# A nanobody against a large polyvalent protein associated domain

The surface this nanobody covers is a patch of strands bearing hydrophobic and aromatic side chains, bordered by an acidic helical stretch and charged loops. It belongs to a large polyvalent protein associated domain-containing protein, of which the sequence below may be a single domain. All structures and outcomes here are model predictions, and none comes from an experiment.

Target sequence: MGGEGRMKYKCIKEMCLPKCDGDGFEIPNEYGFVTVGSIWERDDGTSFIGGDVHLDSLNDDSDFGWLEMPLEDLRENFVLIE

Starting nanobody: QVQLQESGGGLVQAGGSLKLSCTASGLTISDNDMGWFRQIARKKREFVASISSDDGTTNYLDSVKGRFIISRDDAKNTLYLQMNSLKPEDTAVYYCAALRPLSGYYRGFVTVYWGQGTQVTVSS

A model of the two together, with the target as the first chain:
Amino acid sequence: MGGEGRMKYKCIKEMCLPKCDGDGFEIPNEYGFVTVGSIWERDDGTSFIGGDVHLDSLNDDSDFGWLEMPLEDLRENFVLIE
Amino acid sequence: QVQLQESGGGLVQAGGSLKLSCTASGLTISDNDMGWFRQIARKKREFVASISSDDGTTNYLDSVKGRFIISRDDAKNTLYLQMNSLKPEDTAVYYCAALRPLSGYYRGFVTVYWGQGTQVTVSS
Repeated sequence: MGGEGRMKYKCIKEMCLPKCDGDGFEIPNEYGFVTVGSIWERDDGTSFIGGDVHLDSLNDDSDFGWLEMPLEDLRENFVLIE
Repeated sequence: QVQLQESGGGLVQAGGSLKLSCTASGLTISDNDMGWFRQIARKKREFVASISSDDGTTNYLDSVKGRFIISRDDAKNTLYLQMNSLKPEDTAVYYCAALRPLSGYYRGFVTVYWGQGTQVTVSS
């Protein structure tokens, strides 16, 4: 399934998430935002093992290029838009 | 119909102090994780401080740690930010927010409600 079948989601609840350093450790008290109305595309290939979903940003100006989260957080804070 | 209203902003000289207040209606401050954020002109909004509802644990932006103190008064349903040793780079609109923890992120939050903001201007 190419990119034409990928699900797109719109953020409906603003999130404030910790940023990570180059080694993957959370940087204490450094945060970025996922804004209401931001658009994300689910990458089907990254959630098959760990249960987390991978979202790629389709936004021009975003603190995060991608997100990983449990499906619960996706369902609660995003709406499927196609 | 939750409302958060900040007050206490103003103009102050560098090295001075201000105490911000955030009063809430439709929401009990002590039952919620709460935070202060700021927006510096031409920059994105940034985290400043938070206080946890369950044990009162506080976290601070590194550049304000030791100068700013977040606190709450449960009887007055009010959140505070005591700002000491203010610097011109602290000039911003300050917002209080009610926060909800995310299940998949340690220290990640949904910002559920926002106040209207109060301007703090620190002159050199």

Numbering runs sequentially along each chain, without an antibody numbering scheme. At the start, nanobody framework residues Phe37, Arg45, Phe47 and Trp114 rest on target Cys16, Tyr31 and Phe33. The long CDR3 loop pairs its backbone with target Glu14 and Cys16 and reaches helical Asp73, Glu76 and Asn77. Every mutation lies in CDR3, and each mutant is built on and compared with the working design, the best so far.

## The loop along the target's strands

What does p.Gly108Phe do?

Result: Predicted binding is much weaker. Nanobody Gly108 only grazes target Cys16, Leu17 and Pro18, and the mutant cannot be placed reliably. The loop may run too close to this strand to fit a ring, or may need glycine's backbone freedom.

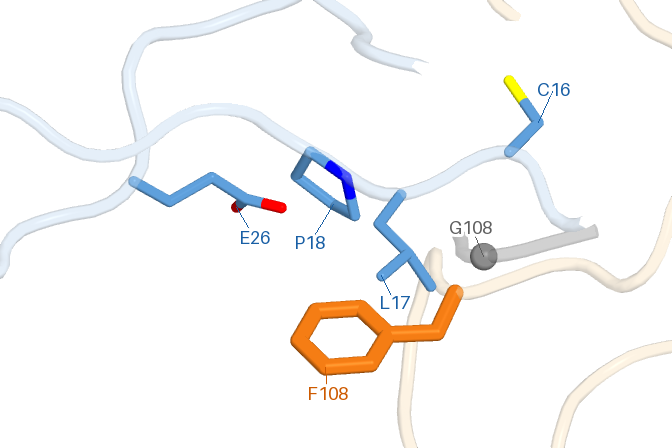
Mutation p.Gly108Phe beside target Cys16, Leu17 and Pro18, with the old side chain gray, the new one orange and target residues blue. Here and below, any dashes link polar atoms that lie close in one sampled model; only those that persist from model to model count as bonds in the text.

How does p.Phe109Tyr fare?

Result: Computed binding goes up, and this mutant becomes the working design. The backbone hydrogen bond to target Cys16 persists, and the tyrosine also rests against target Tyr31. That aromatic contact may help, though the added hydroxyl has no evident partner.

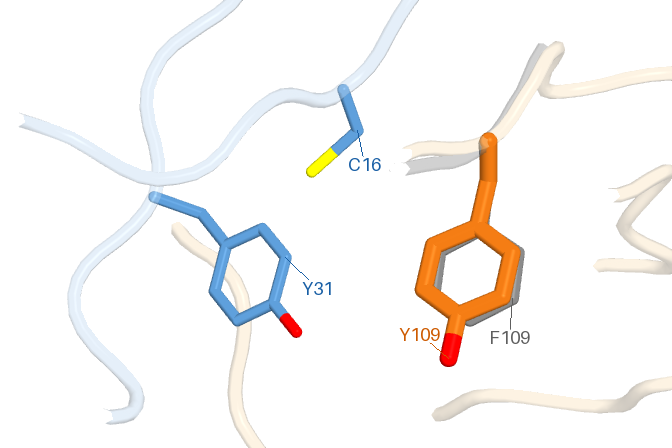
Mutation p.Phe109Tyr with target Cys16 and Tyr31.

What follows from p.Tyr105Trp with p.Tyr109Phe?

Result: The pair underperforms in silico. Nanobody Trp105 keeps contact with target Leu17 and adds Met69, but loses the hydrogen bond to the Glu68 backbone. Phe109 leans on target Cys16 instead of Tyr31. Undoing the previous gain could explain the drop, so tryptophan is not necessarily at fault.

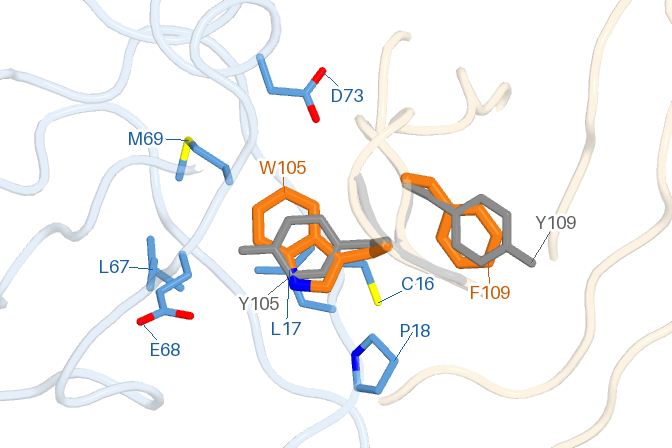
Mutations p.Tyr105Trp and p.Tyr109Phe near target Cys16, Leu17, Glu68 and Met69.

What happens with p.Gly104Arg and p.Tyr109Ser?

Result: Predicted affinity is far lower, and no trustworthy complex emerges. Nanobody Gly104 bonds to target Asp73 through its backbone, so arginine may crowd a close approach despite its complementary charge. Serine also removes the ring that meets target Tyr31. Either could be responsible.

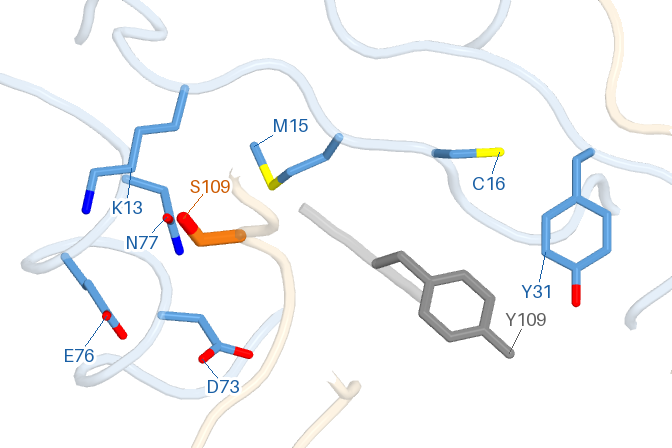
Mutation p.Tyr109Ser laid onto the earlier design's pose, with target Cys16 and Tyr31.

How do p.Tyr105Phe and p.Arg107Ser compare?

Result: This mutant is inferior by the score. Lacking the hydroxyl, nanobody Phe105 makes no bond to the target Glu68 backbone, and it leaves Leu17 to brush Asp52 and Pro70. Ser107 loses arginine's backbone bond to target Tyr31. Both positions seem more loosely held.

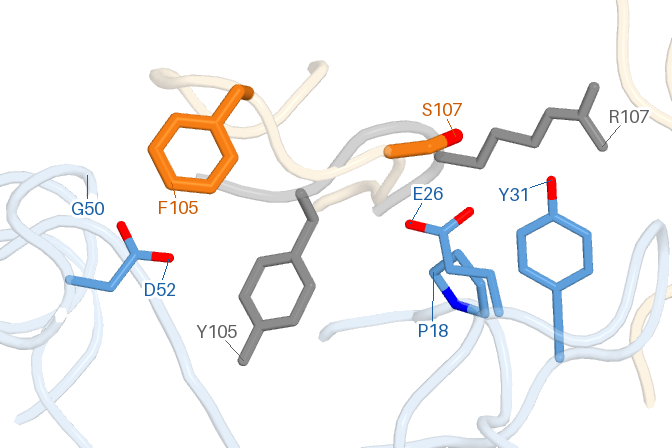
Mutations p.Tyr105Phe and p.Arg107Ser near target Pro18, Tyr31 and Asp52, with the old binder laid onto the new pose.

What about p.Tyr105Ser with p.Tyr109Arg?

Result: Computed binding goes down sharply, leaving the docking uncertain. Two nanobody rings disappear, one from target Leu17 and one from Tyr31. Serine is probably too short, and arginine too polar, to stand in for them, though their effects cannot be separated.

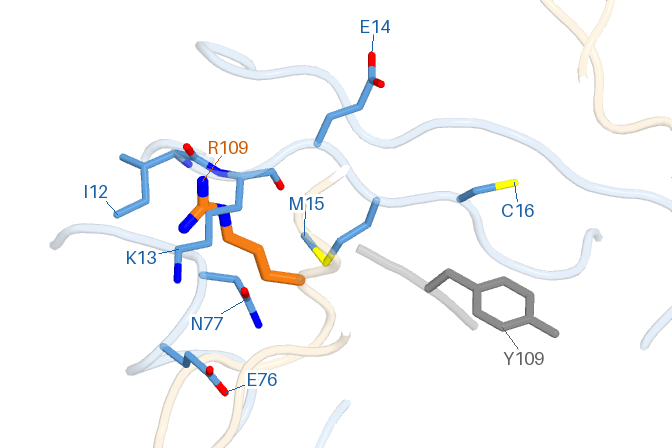
Mutation p.Tyr109Arg laid onto the earlier design's pose, near target Lys13, Met15 and Cys16.

What is the effect of p.Gly108Met and p.Tyr109Ile?

Result: Predicted binding is far weaker, with no dependable pose. Methionine puts bulk beside target Cys16 to Pro18, where phenylalanine alone is already costly. Isoleucine stays hydrophobic but gives up the flat ring that meets target Tyr31.

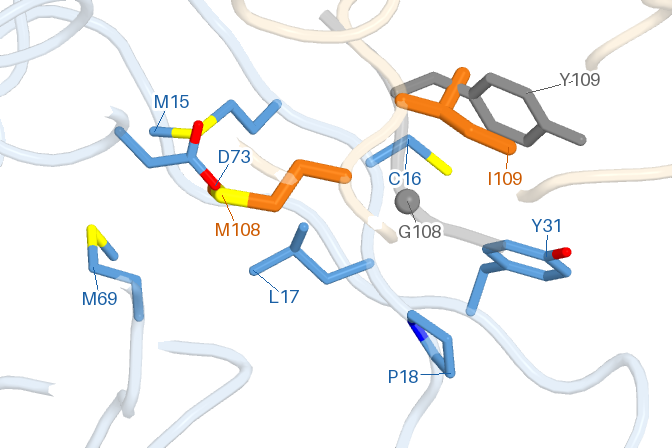
Mutations p.Gly108Met and p.Tyr109Ile laid onto the earlier design's pose, with target Cys16, Leu17, Pro18 and Tyr31.

How does p.Arg107Tyr with p.Gly108Leu perform?

Result: It underperforms badly in silico and finds no convincing placement. Nanobody Arg107 bonds to target Tyr31 through its backbone, which tyrosine could in principle preserve. Leucine is the likelier culprit, since other bulky side chains at 108 accompany similar losses.

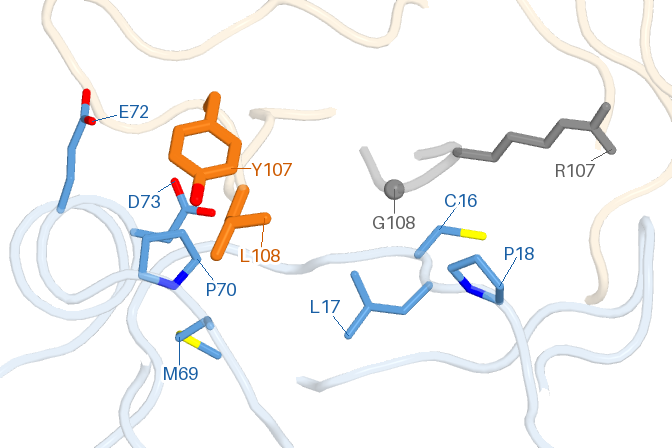
Mutations p.Arg107Tyr and p.Gly108Leu laid onto the earlier design's pose, near target Cys16, Leu17 and Pro18.

What comes of p.Arg107Gly and p.Thr111Trp?

Result: Predicted affinity is much lower, and the arrangement of the complex is unresolved. Nanobody Thr111 hydrogen-bonds to target Glu14 through both backbone and side chain. Tryptophan may be too large for that close pairing, while glycine at 107 may slacken the loop.

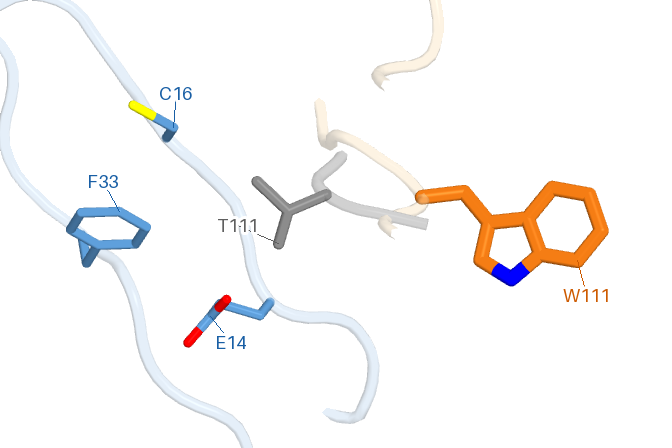
Mutation p.Thr111Trp laid onto the earlier design's pose, with target Glu14, Cys16 and Phe33.

## From the helix across to the strands

What do p.Leu102Gln and p.Ser103Thr do together?

Result: The mutant is far inferior by the score and lacks a credible pose. Nanobody Leu102 lies against target Met15 and Asp73, while Ser103 hydrogen-bonds to Asp73. Threonine keeps a hydroxyl, so placing polar glutamine against the methionine seems the more disruptive change.

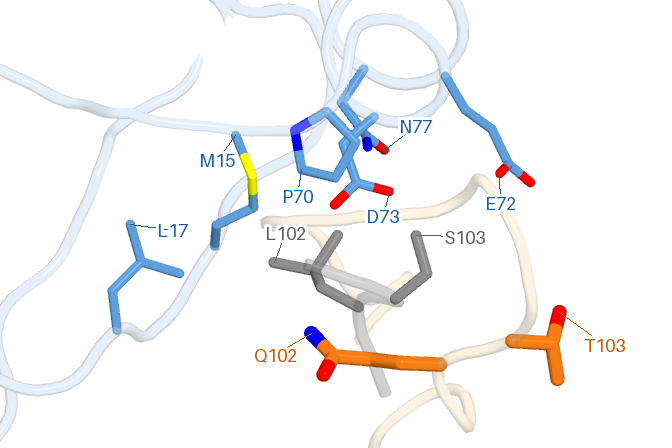
Mutations p.Leu102Gln and p.Ser103Thr laid onto the earlier design's pose, with target Met15 and Asp73.

What happens with p.Ser103Ile and p.Arg107His?

Result: Predicted binding is stronger, and both mutations join the working design. Nanobody Ile103 trades serine's side-chain hydrogen bond to target Asp73 for a backbone bond and packing on the same residue. His107 loses the bond to target Tyr31 and only skims Cys16, Pro18 and Tyr31. A closer fit at the helix is plausible, but neither mutation is tested alone.

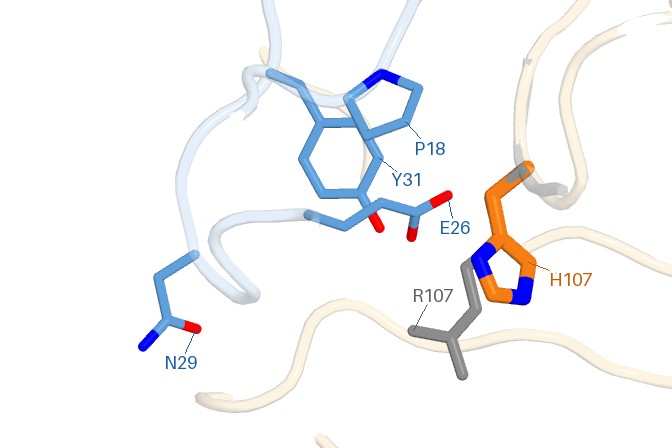
Mutation p.Arg107His with target Pro18, Glu26, Asn29 and Tyr31.

How do p.Tyr105Trp and p.Thr111Ile fare?

Result: Computed binding goes up, so the working design takes both. Nanobody Trp105 gives up the bond to target Glu68 but spreads over Leu17, Pro18 and Met69. Ile111 loses threonine's side-chain bond, keeps the backbone pairing with target Glu14, and nestles against Glu14, Met15, Cys16 and Phe33.

Nearby, nanobody Ile103 reaches target Pro70, and the Tyr106 backbone bonds to target Glu26. Covering more nonpolar surface probably outweighs the lost bonds. Tryptophan's earlier loss comes with different neighbors, including Phe109, so its own share remains unclear.

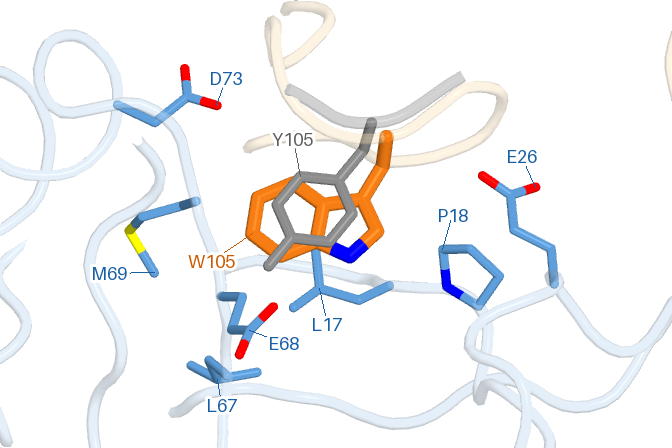
Mutation p.Tyr105Trp with target Leu17, Pro18, Glu68 and Met69.

What follows from p.Leu102Tyr and p.Trp105Tyr?

Result: Predicted affinity is much lower. Nanobody Tyr102 adds contact with target Leu17 and a hydrogen bond to Asp73, but Tyr105 leaves Leu17 and Pro18 for Ile49, Gly51 and Glu68, retaining Met69. Nanobody Ile103 loses its Pro70 contact and Asp73 bond, and Arg100 its bond to target Asn77. The larger residue at 102 may displace the loop.

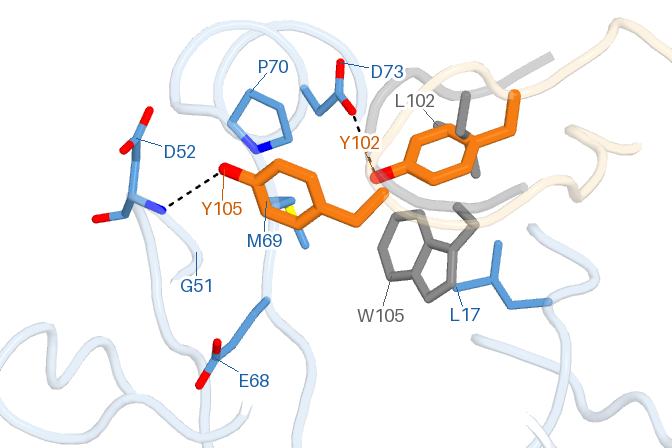
Mutations p.Leu102Tyr and p.Trp105Tyr near target Leu17, Gly51, Glu68, Met69 and Asp73.

How does p.Gly104Lys with p.His107Val compare?

Result: This pair underperforms by a wide margin in silico. Nanobody Lys104 touches target Pro70 but loses the backbone bond to Asp73 and forms no salt bridge. Val107 meets target Pro18 instead of Tyr31, against which histidine now rests. Nanobody Asn59 and Asp62 also lose contacts with target Tyr31 and Asn29, suggesting a wider shift.

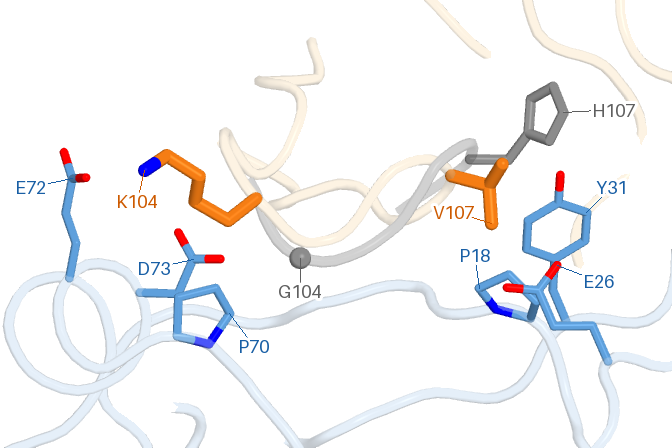
Mutations p.Gly104Lys and p.His107Val with target Pro18, Tyr31, Pro70 and Asp73.

## The loop's aromatic residues and their neighbors

What is the effect of p.His107Gly and p.Tyr109Ala?

Result: Computed binding goes down steeply, with no reliable structure. Glycine removes the ring lying on target Tyr31. Alanine could still offer a backbone bond to target Cys16, so the missing rings may matter for holding the loop's shape.

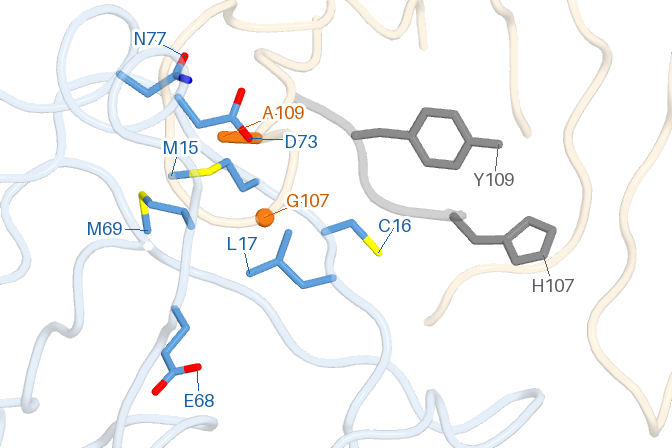
Mutations p.His107Gly and p.Tyr109Ala laid onto the earlier design's pose, near target Met15, Cys16 and Leu17.

What comes of p.Tyr109Phe and p.Val110Phe?

Result: Predicted binding is much weaker. Nanobody Phe109 keeps the bond to target Cys16, and Phe110 extends from Lys13 to Met15 and Asn77. Nanobody Arg45 gains a salt bridge to target Glu14, yet Leu102 and Ile103 stop packing on target Asp73. The extra bulk may pry the loop off the helix, adding to the cost of losing tyrosine.

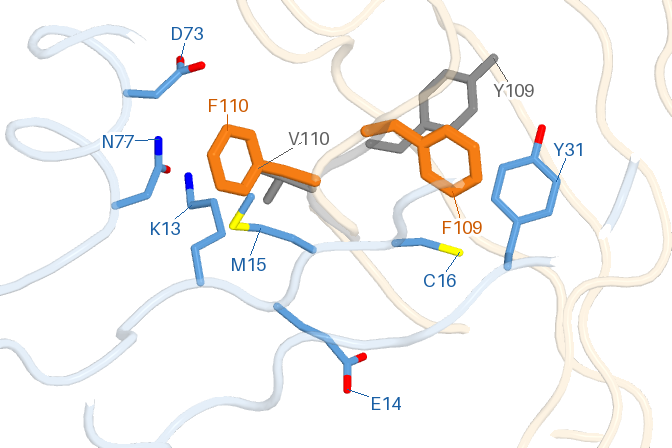
Mutations p.Tyr109Phe and p.Val110Phe with target Lys13, Met15, Cys16 and Asn77.

What about p.Leu102Asn with p.Tyr106Phe?

Result: By the score, this mutant is greatly inferior. Nanobody Asn102 leaves target Met15 and makes only glancing contact with Leu17 and Asp73. Phe106 loses the backbone bond to target Glu26 and settles on Leu17 and Leu67, while Trp105 loses Pro18. The loop appears to rearrange, perhaps because a polar residue cannot replace leucine's anchoring.

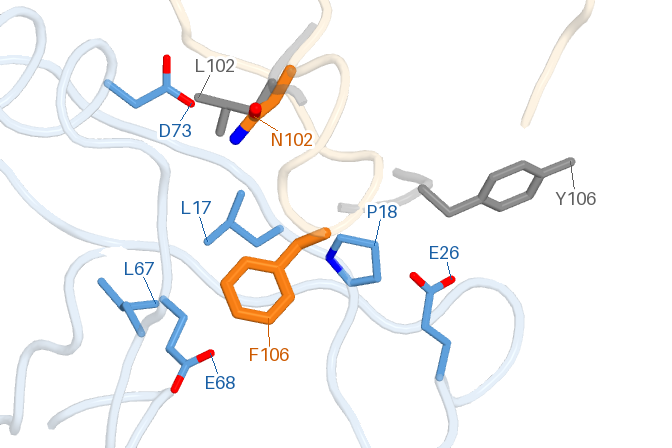
Mutations p.Leu102Asn and p.Tyr106Phe near target Leu17, Glu26, Leu67 and Asp73, with the old binder laid onto the new pose.

## The stretch from target Lys13 to Cys16

How do p.Leu102Ile and p.Ile111Arg perform?

Result: Predicted affinity is far lower, and the binding mode is uncertain. Arginine brings charge into nanobody Ile111's largely nonpolar niche by target Met15, Cys16 and Phe33, which nearby Glu14 may not offset. Isoleucine's different branching at 102 could also spoil the fit on Met15.

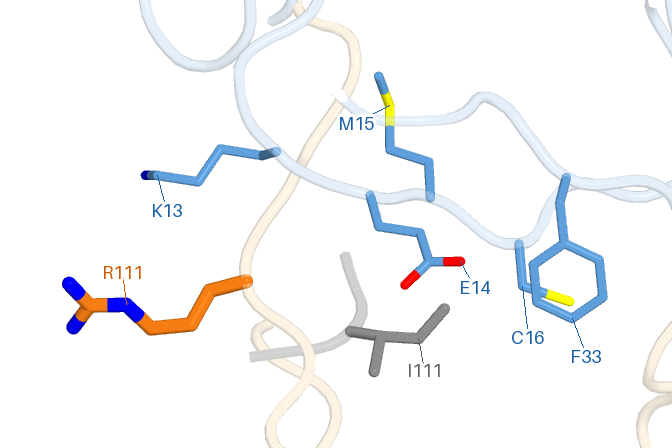
Mutation p.Ile111Arg laid onto the earlier design's pose, with target Glu14, Met15, Cys16 and Phe33.

What does p.Val110Arg do?

Result: Computed binding goes down substantially. Nanobody Val110 simply rests on target Lys13. Arginine gains a salt bridge to target Glu76 but puts positive charge beside that lysine, and nanobody Arg100 loses its bond to target Asn77. Repulsion and crowding probably outweigh the new bridge.

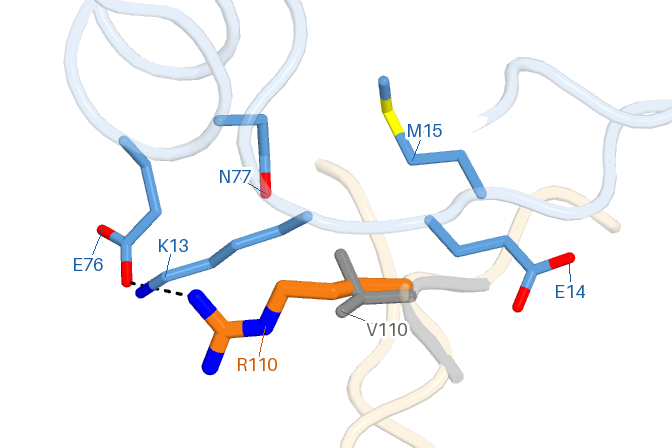
Mutation p.Val110Arg with target Lys13, Glu76 and Asn77.

## The whole interface

The best design carries p.Ser103Ile, p.Tyr105Trp, p.Arg107His, p.Phe109Tyr and p.Thr111Ile. Its predicted binding is much stronger than the starting nanobody's, and its interface is modelled with confidence.

Final nanobody: QVQLQESGGGLVQAGGSLKLSCTASGLTISDNDMGWFRQIARKKREFVASISSDDGTTNYLDSVKGRFIISRDDAKNTLYLQMNSLKPEDTAVYYCAALRPLIGWYHGYVIVYWGQGTQVTVSS

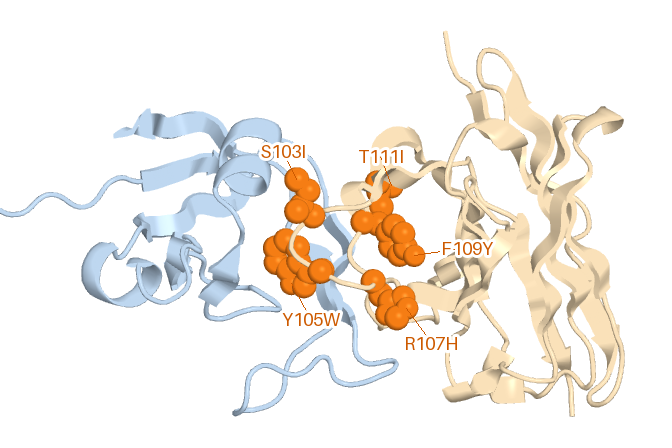
The final complex, with the target pale blue, the nanobody pale orange and side chains that differ from the start as orange spheres.

The predictions favor a CDR3 that keeps its backbone bonds to target Glu14, Cys16 and Asp73 and surrounds them with well-fitted hydrophobic side chains. On the nanobody, that means leucine at 102 against target Met15, isoleucine at 103 on Pro70 and the helix, tryptophan at 105 over Leu17, Pro18 and Met69, and isoleucine at 111 by Cys16 and Phe33. Nanobody His107 and Tyr106 meet target Tyr31 and Glu26, respectively. Tyrosine is preferred at 109, although its final contacts do not explain why. Apart from that tyrosine, the gains come in pairs, so individual credit is uncertain.

The framework's cover over target Tyr31 and Phe33 persists, as do the salt bridges from nanobody Lys44 to target Asp61 and Asp63 and from nanobody Arg100 to target Glu76. These nanobody positions remain untested.

The predictions also favor keeping glycine at nanobody positions 104 and 108 and compact valine at 110. They disfavor polar or larger residues at 102, loss of the ring at 105 or 109, and very large side chains at 111. Although the helix is acidic, every mutant that adds a positive charge has much weaker predicted binding.